# Fitting a nanobody to the strands and loops of a cupin domain

This site asks a binder to cover exposed hydrophobic side chains while also satisfying the charges and backbone polar groups of nearby loops rich in glycine and proline. The target is a cupin type-2 domain-containing protein from Peptidiphaga gingivicola, and the binder is a nanobody of 123 residues.

Target sequence: MFPRGDRLPEGTFTGAAYLYPLEDNDLLNAGAVTFEPGARNNWHAHPVAQLLVVTAGEALCKEEGKPAVRVRTGESAYTPAGVRHWHGAVPDAEMTHVAVTLKGPDGPVEWGRPVTDEEYAQAAAEAV

Starting nanobody: QVQLQESGGGLVQAGGSLRLSCTASGRTSSISYMGWFRQAPGKEREFVATVLWSAPATDYADSVKGRFTISRDNAKNTVYLQMNSLKPEDTAVYYCAAKVFAIYPLRGNYDYWGQGTQVTVSS

Here is the predicted structure of the unmutated complex.
């Protein structure tokens, strides 16, 4: 559906991820992000909400303090402001999602630590 | 509403080193990532390096990888470009650039630019 785009720097991902830009304006940023199997971003929080729409493959999405969930092609995941979370591809398939991230006065994304292989495996096992 | 000021350019012999600095002022809390570009006479401006403001994510052009290092000091609103093993083809005006309200660092689409600082590498 989308071009793969450019490889994202590893400092905020485990594994490989690619970005194809869609929109960047005063209100929001949107891009199509492709994750290789098993790849995921670090724990992070947005100052305003983010919507993910899975357009190919299957995602794992994990909010701090909640069970991980699987998000399939055609489904979406919504993350409220300030919620620490991560997302990425399932272990055995590539995943692409559109991310729509709302902008606000409070600055950029708060990036945290990488998701360990143990945390990722637990999320993959528990997600339904 | 972000102003950028470069410093540290100059003349250096091939094989030498220089450290560029870029200090941001104004609405610096909105900065997502900062980077360096360069433009040699008669050539298009090209990406050199970028660093994310909130995490240690960096990216480099292939032509400088292993020789240049970008770093940041958030308390001073400053990024640095350490340029080692300089070659005559590194001769250019080096520009600092900043992007506000973004998620991931990109090689293009920067919002604010400095005036540039000349780096000349003699053979």
């Amino acid at each position: 559906m989308f071009p793969r785009g450019d490889r994202l720097p590893e400092g905020t991902f485990t594994g490989a991820a690619y970005l194809y830009p869609l929109e960047d304006n005063d209100l929001l940023n949107a891009g199509a992000v492709t994750f290789e199997p098993g790849a995921r971003n670090n724990w992070h929080a947005h100052p305003v909400a983010q919507l993910l729409v899975v357009t190919a493959g299957e995602a794992l999405c994990k909010e701090e303090g909640k069970p991980a969930v699987r998000v399939r092609t055609g489904e979406s995941a919504y993350t409220p402001a300030g919620v620490r979370h991560w997302h990425g591809a399932v272990p055995d398939a590539e995943m692409t999602h559109v991310a729509v991230t709302l902008k606000g006065p409070d600055g950029p994304v708060e990036w945290g630590r990488p998701v360990t292989d143990e945390e990722y495996a637990q999320a993959a096992a528990e997600a339904v | 509403q972000v102003q950028l000021q470069e410093s540290g350019g100059g003349l250096v012999q091939a094989g030498g080193s220089l450290r560029l600095s870029c200090t941001a002022s104004g609405r610096t809390s909105s900065i997502s990532y900062m980077g360096w570009f360069r433009q040699a006479p008669g050539k298009e401006r090209e990406f050199v390096a970028t660093v994310l403001w909130s995490a240690p994510a960096t990216d480099y052009a292939d032509s400088v990888k292993g020789r240049f290092t970008i770093s940041r000091d958030n308390a001073k609103n400053t990024v640095y470009l350490q340029m080692n093993s300089l070659k005559p083809e590194d001769t250019a005006v080096y520009y600092c650039a900043a992007k506000v309200f973004a998620i991931y660092p990109l090689r293009g689409n920067y919002d604010y630019w400095g005036q540039g600082t000349q780096v000349t590498v003699s053979s």

Every structure and outcome here comes from computational prediction, with nothing measured at the bench. Numbering is sequential along each chain and follows no antibody scheme. Each step mutates the parent sequence, meaning the best design so far.

## The CDR1 and CDR2 flanks

Step 1 combines I31Y in CDR1 with S54A in CDR2, and predicted affinity decreases. Binder I31 only grazes target P108, while binder S54 hydrogen bonds to the backbone of target V109. Alanine cannot make that side-chain bond and tyrosine adds bulk, so either could be responsible. The variant has no reliable pose to inspect, and the parent stays.

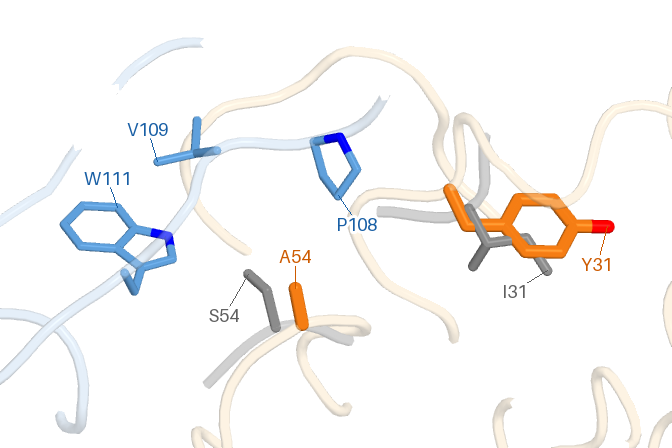
I31Y and S54A near target P108, V109 and W111, with old side chains gray, new ones orange and target residues blue. Throughout, dashed lines are the polar contacts of just the one model drawn; only those that persist from model to model count as bonds in the text.

## CDR3 and the hydrophobic patch

Step 2, Y104R in CDR3, is predicted to be harmful. The tyrosine lies against target L8, F13 and W111. The arginine variant cannot be placed with confidence, plausibly because a charged group is a poor partner for these nonpolar side chains.

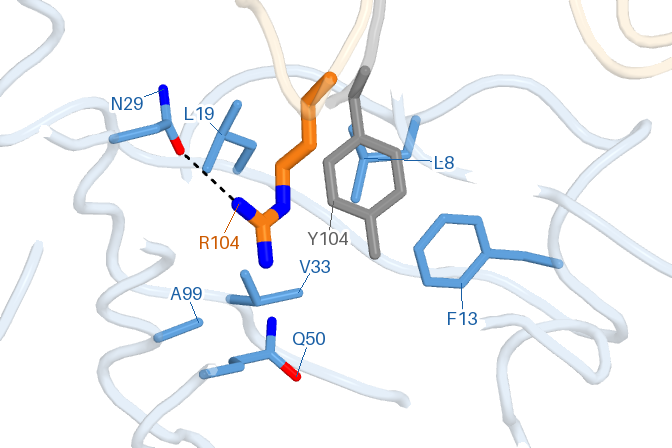
Y104R among target L8, F13, L19 and V33.

Step 3 tries Y104I, which gives a poorer predicted binder with an uncertain pose. Isoleucine is hydrophobic but shorter and branched, suggesting that the patch needs the reach or flat face of the ring. Tyrosine stays.

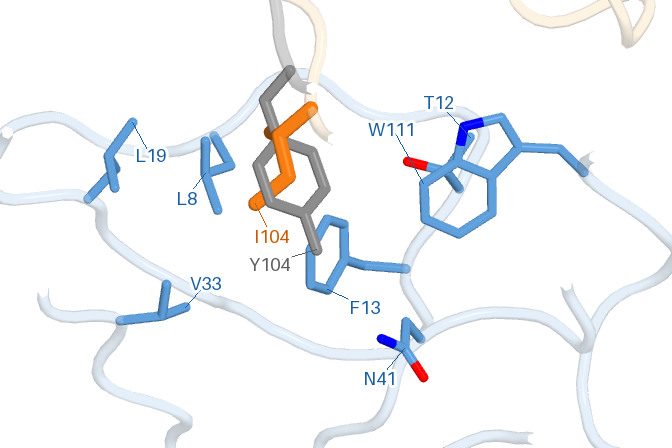
Y104I with target L8, F13, L19 and W111.

With F101K in step 4, predicted affinity increases. This CDR3 position keeps its backbone hydrogen bond to target K103. Where phenylalanine rested against that residue, lysine hydrogen bonds to the backbone of target G104 and lies against target P105. A flexible, polar side chain seems better suited to this loop's exposed backbone.

Elsewhere, binder S29 gains a hydrogen bond to target D106, binder I103 reaches target P108, and binder Y104 reaches target L19. F101K enters the parent sequence.

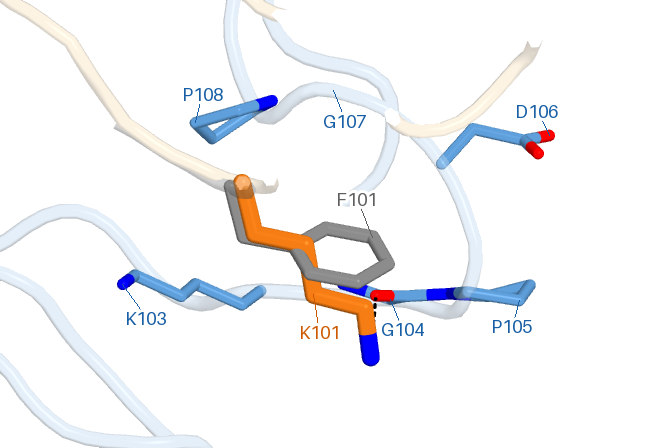
F101K beside the target loop from K103 to P108.

Step 5 makes A102L, and predicted affinity is far lower. This CDR3 alanine only brushes target P108 and V109, but light contact need not mean spare room. Leucine may crowd the interface, although no dependable pose is available to confirm it.

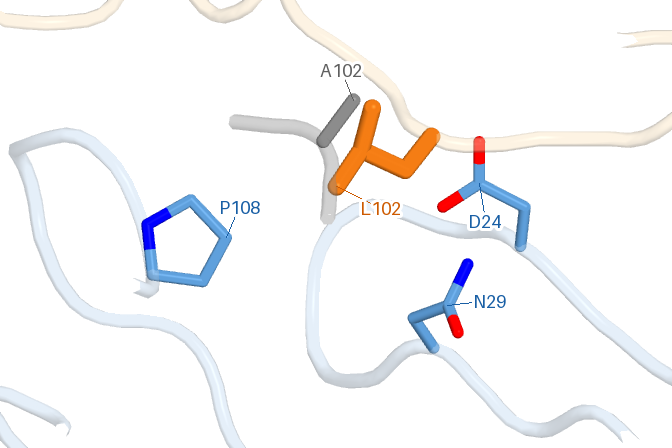
A102L laid onto the parent's pose, near target D24, N29 and P108.

Step 6 repeats Y104I on the parent carrying K101, where it is predicted to be very harmful. Here the tyrosine covers target L8, F13 and L19, and its replacement again leaves the pose unresolved. The lysine apparently cannot make up for losing the ring.

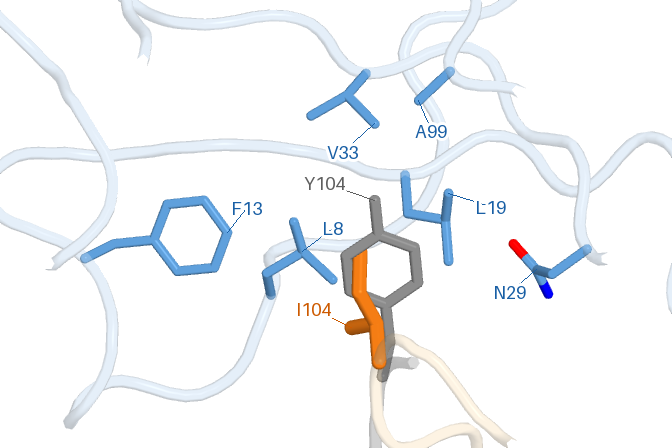
Y104I with target L8, F13, L19 and V33.

## Around the rim and beneath CDR3

Step 7, S30M in CDR1, leaves predicted affinity about the same. Serine skims target P105, D106 and G107, and methionine makes only faint contact too. Binder R27 gains a salt bridge to target D106, and binder S54 and D59 also gain contacts, but binder I103 and Y104 lose target P108 and L19, respectively. These shifts may cancel out, and serine is kept.

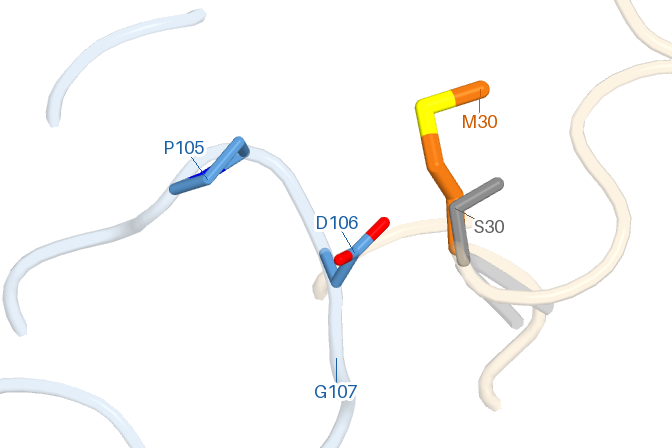
S30M next to target P105, D106 and G107.

In step 8, A55M in CDR2 is predicted to be harmless. Methionine keeps alanine's contact with target W111 and extends to target G112. Binder L52 and S54 pick up packing contacts, while binder P105 loses target P9. The extra contact brings no clear advantage, so the mutation is not carried forward.

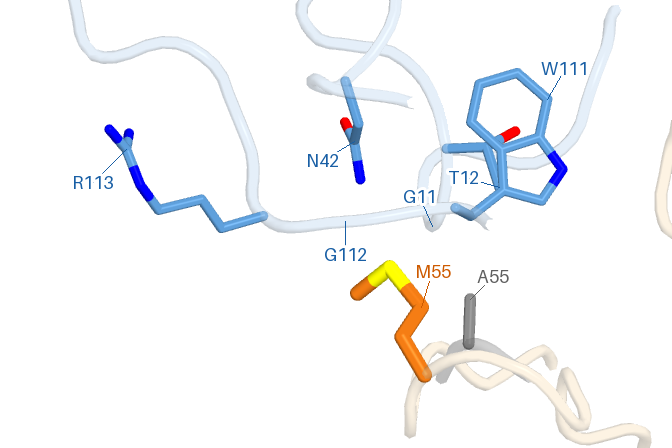
A55M near target T12, W111 and G112.

Step 9 pairs A57H in CDR2 with L106Y in CDR3, producing a much poorer predicted binder. In the parent, the alanine sits against target G11 and the leucine against target L19. Both replacements are larger and more polar, which could spoil either fit, but the pose is unreliable and their effects cannot be separated.

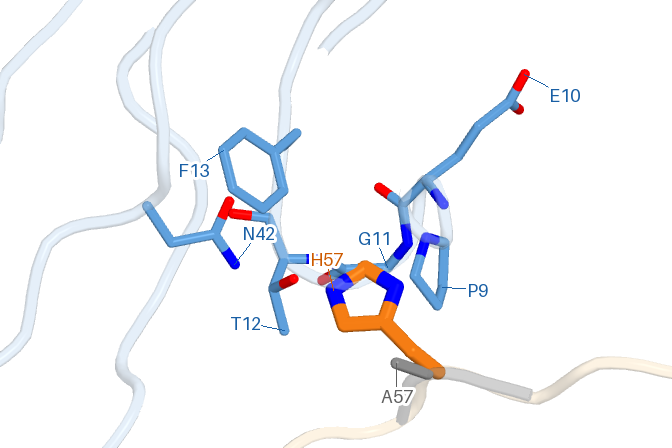
A57H laid onto the parent's pose, beside the target loop from P9 to F13.

Predicted affinity holds steady with T58V in step 10. This CDR2 threonine grazes target P9, and the similarly shaped valine grazes target E10. The hydroxyl seems to matter little, and the parent is unchanged.

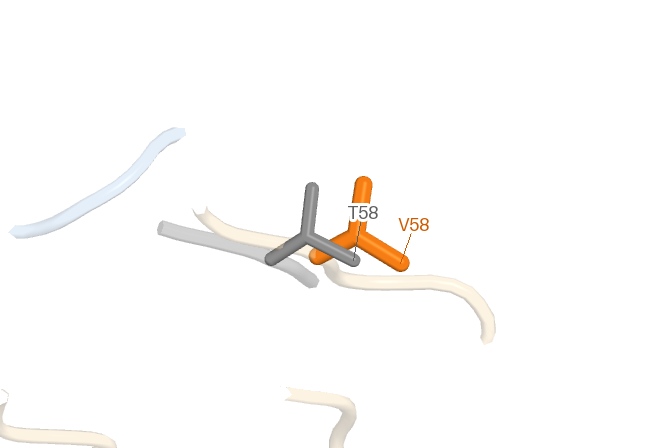
T58V, with no target residue close enough to be drawn.

Step 11 introduces A102V, and predicted affinity is lower. Alanine's light contact with target P108 and V109 gives way to an uncertain pose. Taken with the leucine result, this suggests that even modest extra bulk fits poorly here.

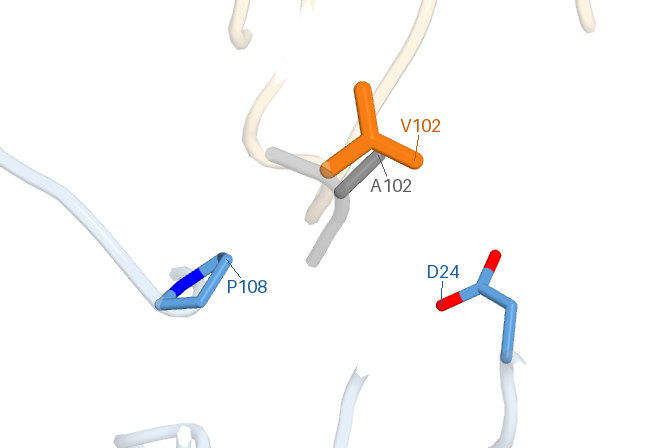
A102V with target D24 and P108.

Step 12, S30Y, sharply decreases predicted affinity. Serine sits at the edge of target P105, D106 and G107, and the tyrosine variant has no trustworthy placement. Since methionine is tolerated, the difficulty may be the rigid, wide ring more than length alone.

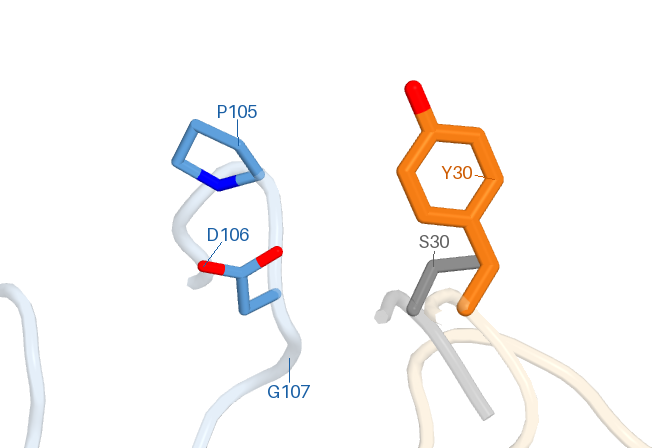
S30Y beside target P105, D106 and G107.

Step 13 joins S32I in CDR1 with P105L in CDR3, a pair predicted to be strongly harmful. The serine lightly touches target G107 and P108, and the binder's proline rests on target P9. Isoleucine might crowd the target loop, or losing proline might loosen CDR3. The unresolved pose cannot settle this, and the pair is dropped.

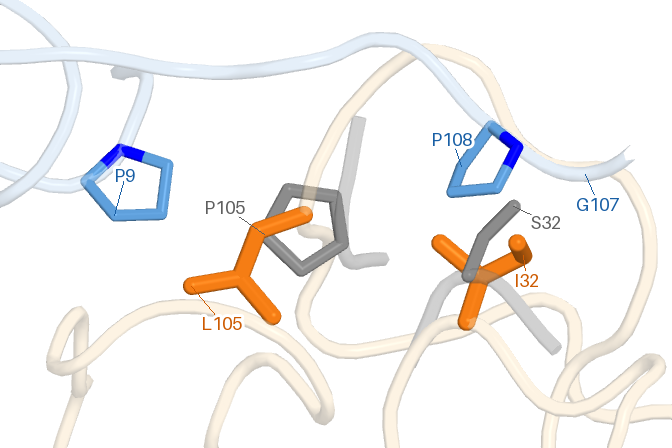
S32I and P105L with target P9, G107 and P108.

Step 14 makes T58Y, and the result is a better predicted binder. Tyrosine, like threonine, hardly reaches target P9, so local contacts do not explain the gain. Farther away, binder R27 forms a salt bridge with target D106. Binder K101 also shifts, now hydrogen bonding to the backbone of target P105 instead of G104 and lying against target G107 instead of P105. The benefit may therefore be indirect. T58Y joins F101K in the parent sequence.

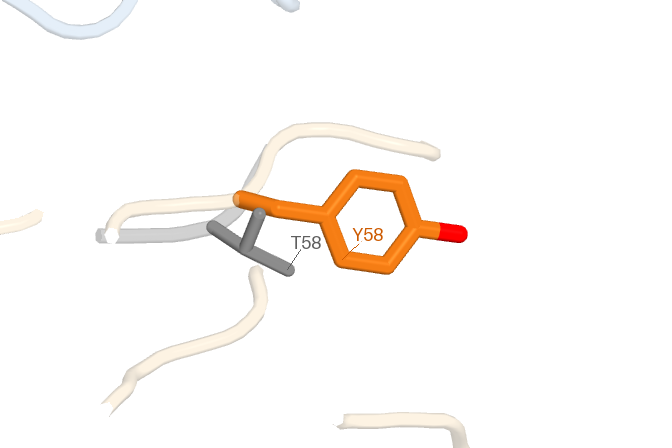
T58Y, with no target residue near enough to appear.

## The CDR3 core and the target's tryptophan

Step 15 returns to A102V on this parent, and predicted affinity is much lower. Alanine still only skims target P108 and V109, and valine again yields no credible pose. That strengthens the inference that this position needs to stay small.

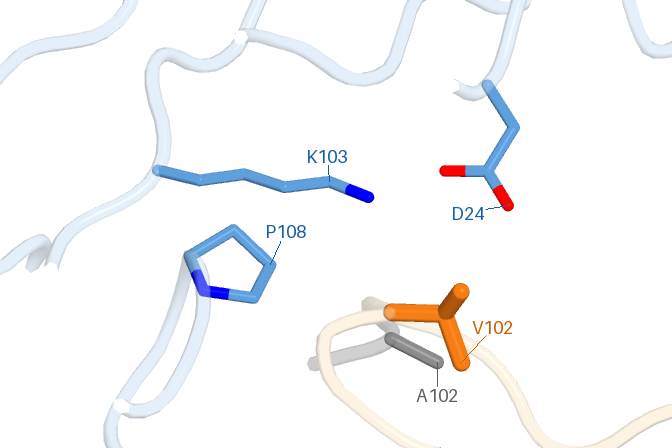
A102V near target D24, K103 and P108.

Step 16, I103L, makes little difference to predicted affinity. Isoleucine contacts target N29, T101, P108 and V109. Leucine loses target T101 but adds a backbone hydrogen bond to target W111, while binder L106 loses target L19. It looks like an even trade, and the parent stays.

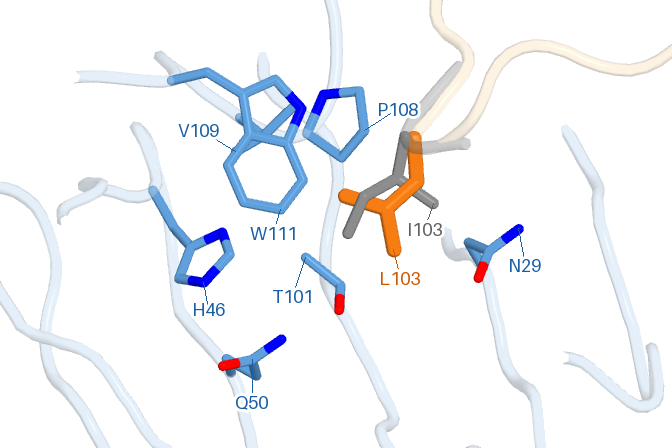
I103L among target N29, T101, P108, V109 and W111.

Step 17 combines I103M with P105L, and predicted affinity increases greatly. Methionine keeps all of isoleucine's partners and adds target H46 and W111, while leucine takes over proline's contact with target P9. A longer, unbranched chain with a polarizable sulfur plausibly suits those aromatic rings, but neither mutation is tested alone, so the credit belongs to the pair. Both are carried forward. Leucine's acceptance here casts suspicion on S32I in step 13, though the backgrounds differ.

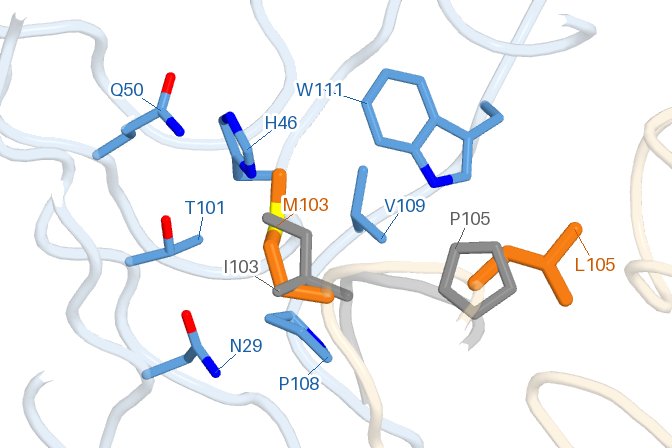
I103M and P105L, with target N29, H46, T101, V109 and W111.

Step 18, S54D in CDR2, is predicted to be harmless, with no gain. Serine in this parent only brushes target W111, as does aspartate. The position seems peripheral enough to accept a charge, and serine is retained.

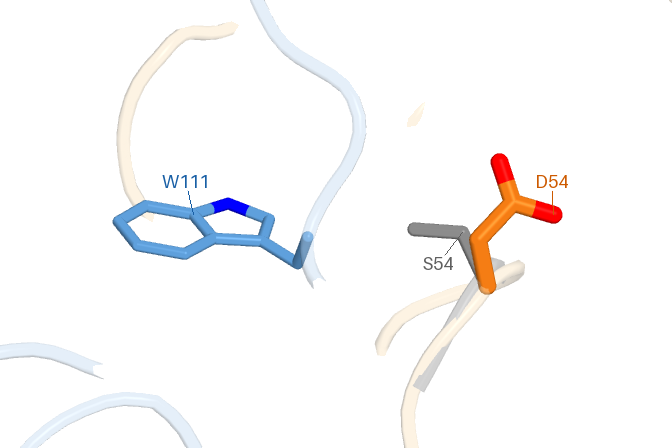
S54D beside target W111.

## The whole interface

The best design carries T58Y, F101K, I103M and P105L, and its predicted affinity is far higher than that of the starting nanobody.

Final sequence: QVQLQESGGGLVQAGGSLRLSCTASGRTSSISYMGWFRQAPGKEREFVATVLWSAPAYDYADSVKGRFTISRDNAKNTVYLQMNSLKPEDTAVYYCAAKVKAMYLLRGNYDYWGQGTQVTVSS

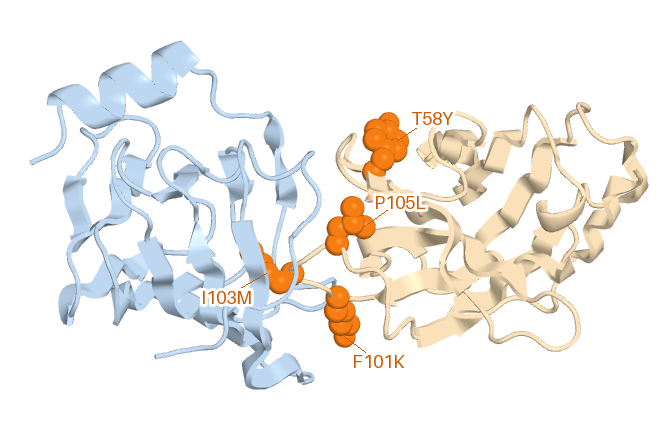
The final complex, with the target pale blue, the binder pale orange and the side chains that differ from the start as orange spheres.

The predictions favor a hydrophobic CDR3 core. Binder Y104 supplies an aromatic ring against target L8, F13, L19 and V33. A long, flexible M103, adopted together with L105, reaches target H46 and W111 as well as N29, T101, P108 and V109. Binder L105 and L106 cover target P9 and L19, while in CDR2, L52, A57 and D59 rest against target W111, G11 and P9, respectively.

Along the target loop from K103 to G107, the predictions favor polar partners: binder K101 for the backbone, and binder R27 and S29 for target D106. They also prefer tyrosine at binder position 58, for no clear local reason.

They disfavor replacing binder Y104 with arginine or isoleucine, enlarging A102, or putting tyrosine at position 30. Added bulk at binder positions 31, 32, 57 and 106 also deserves caution, although that evidence comes only from paired mutations.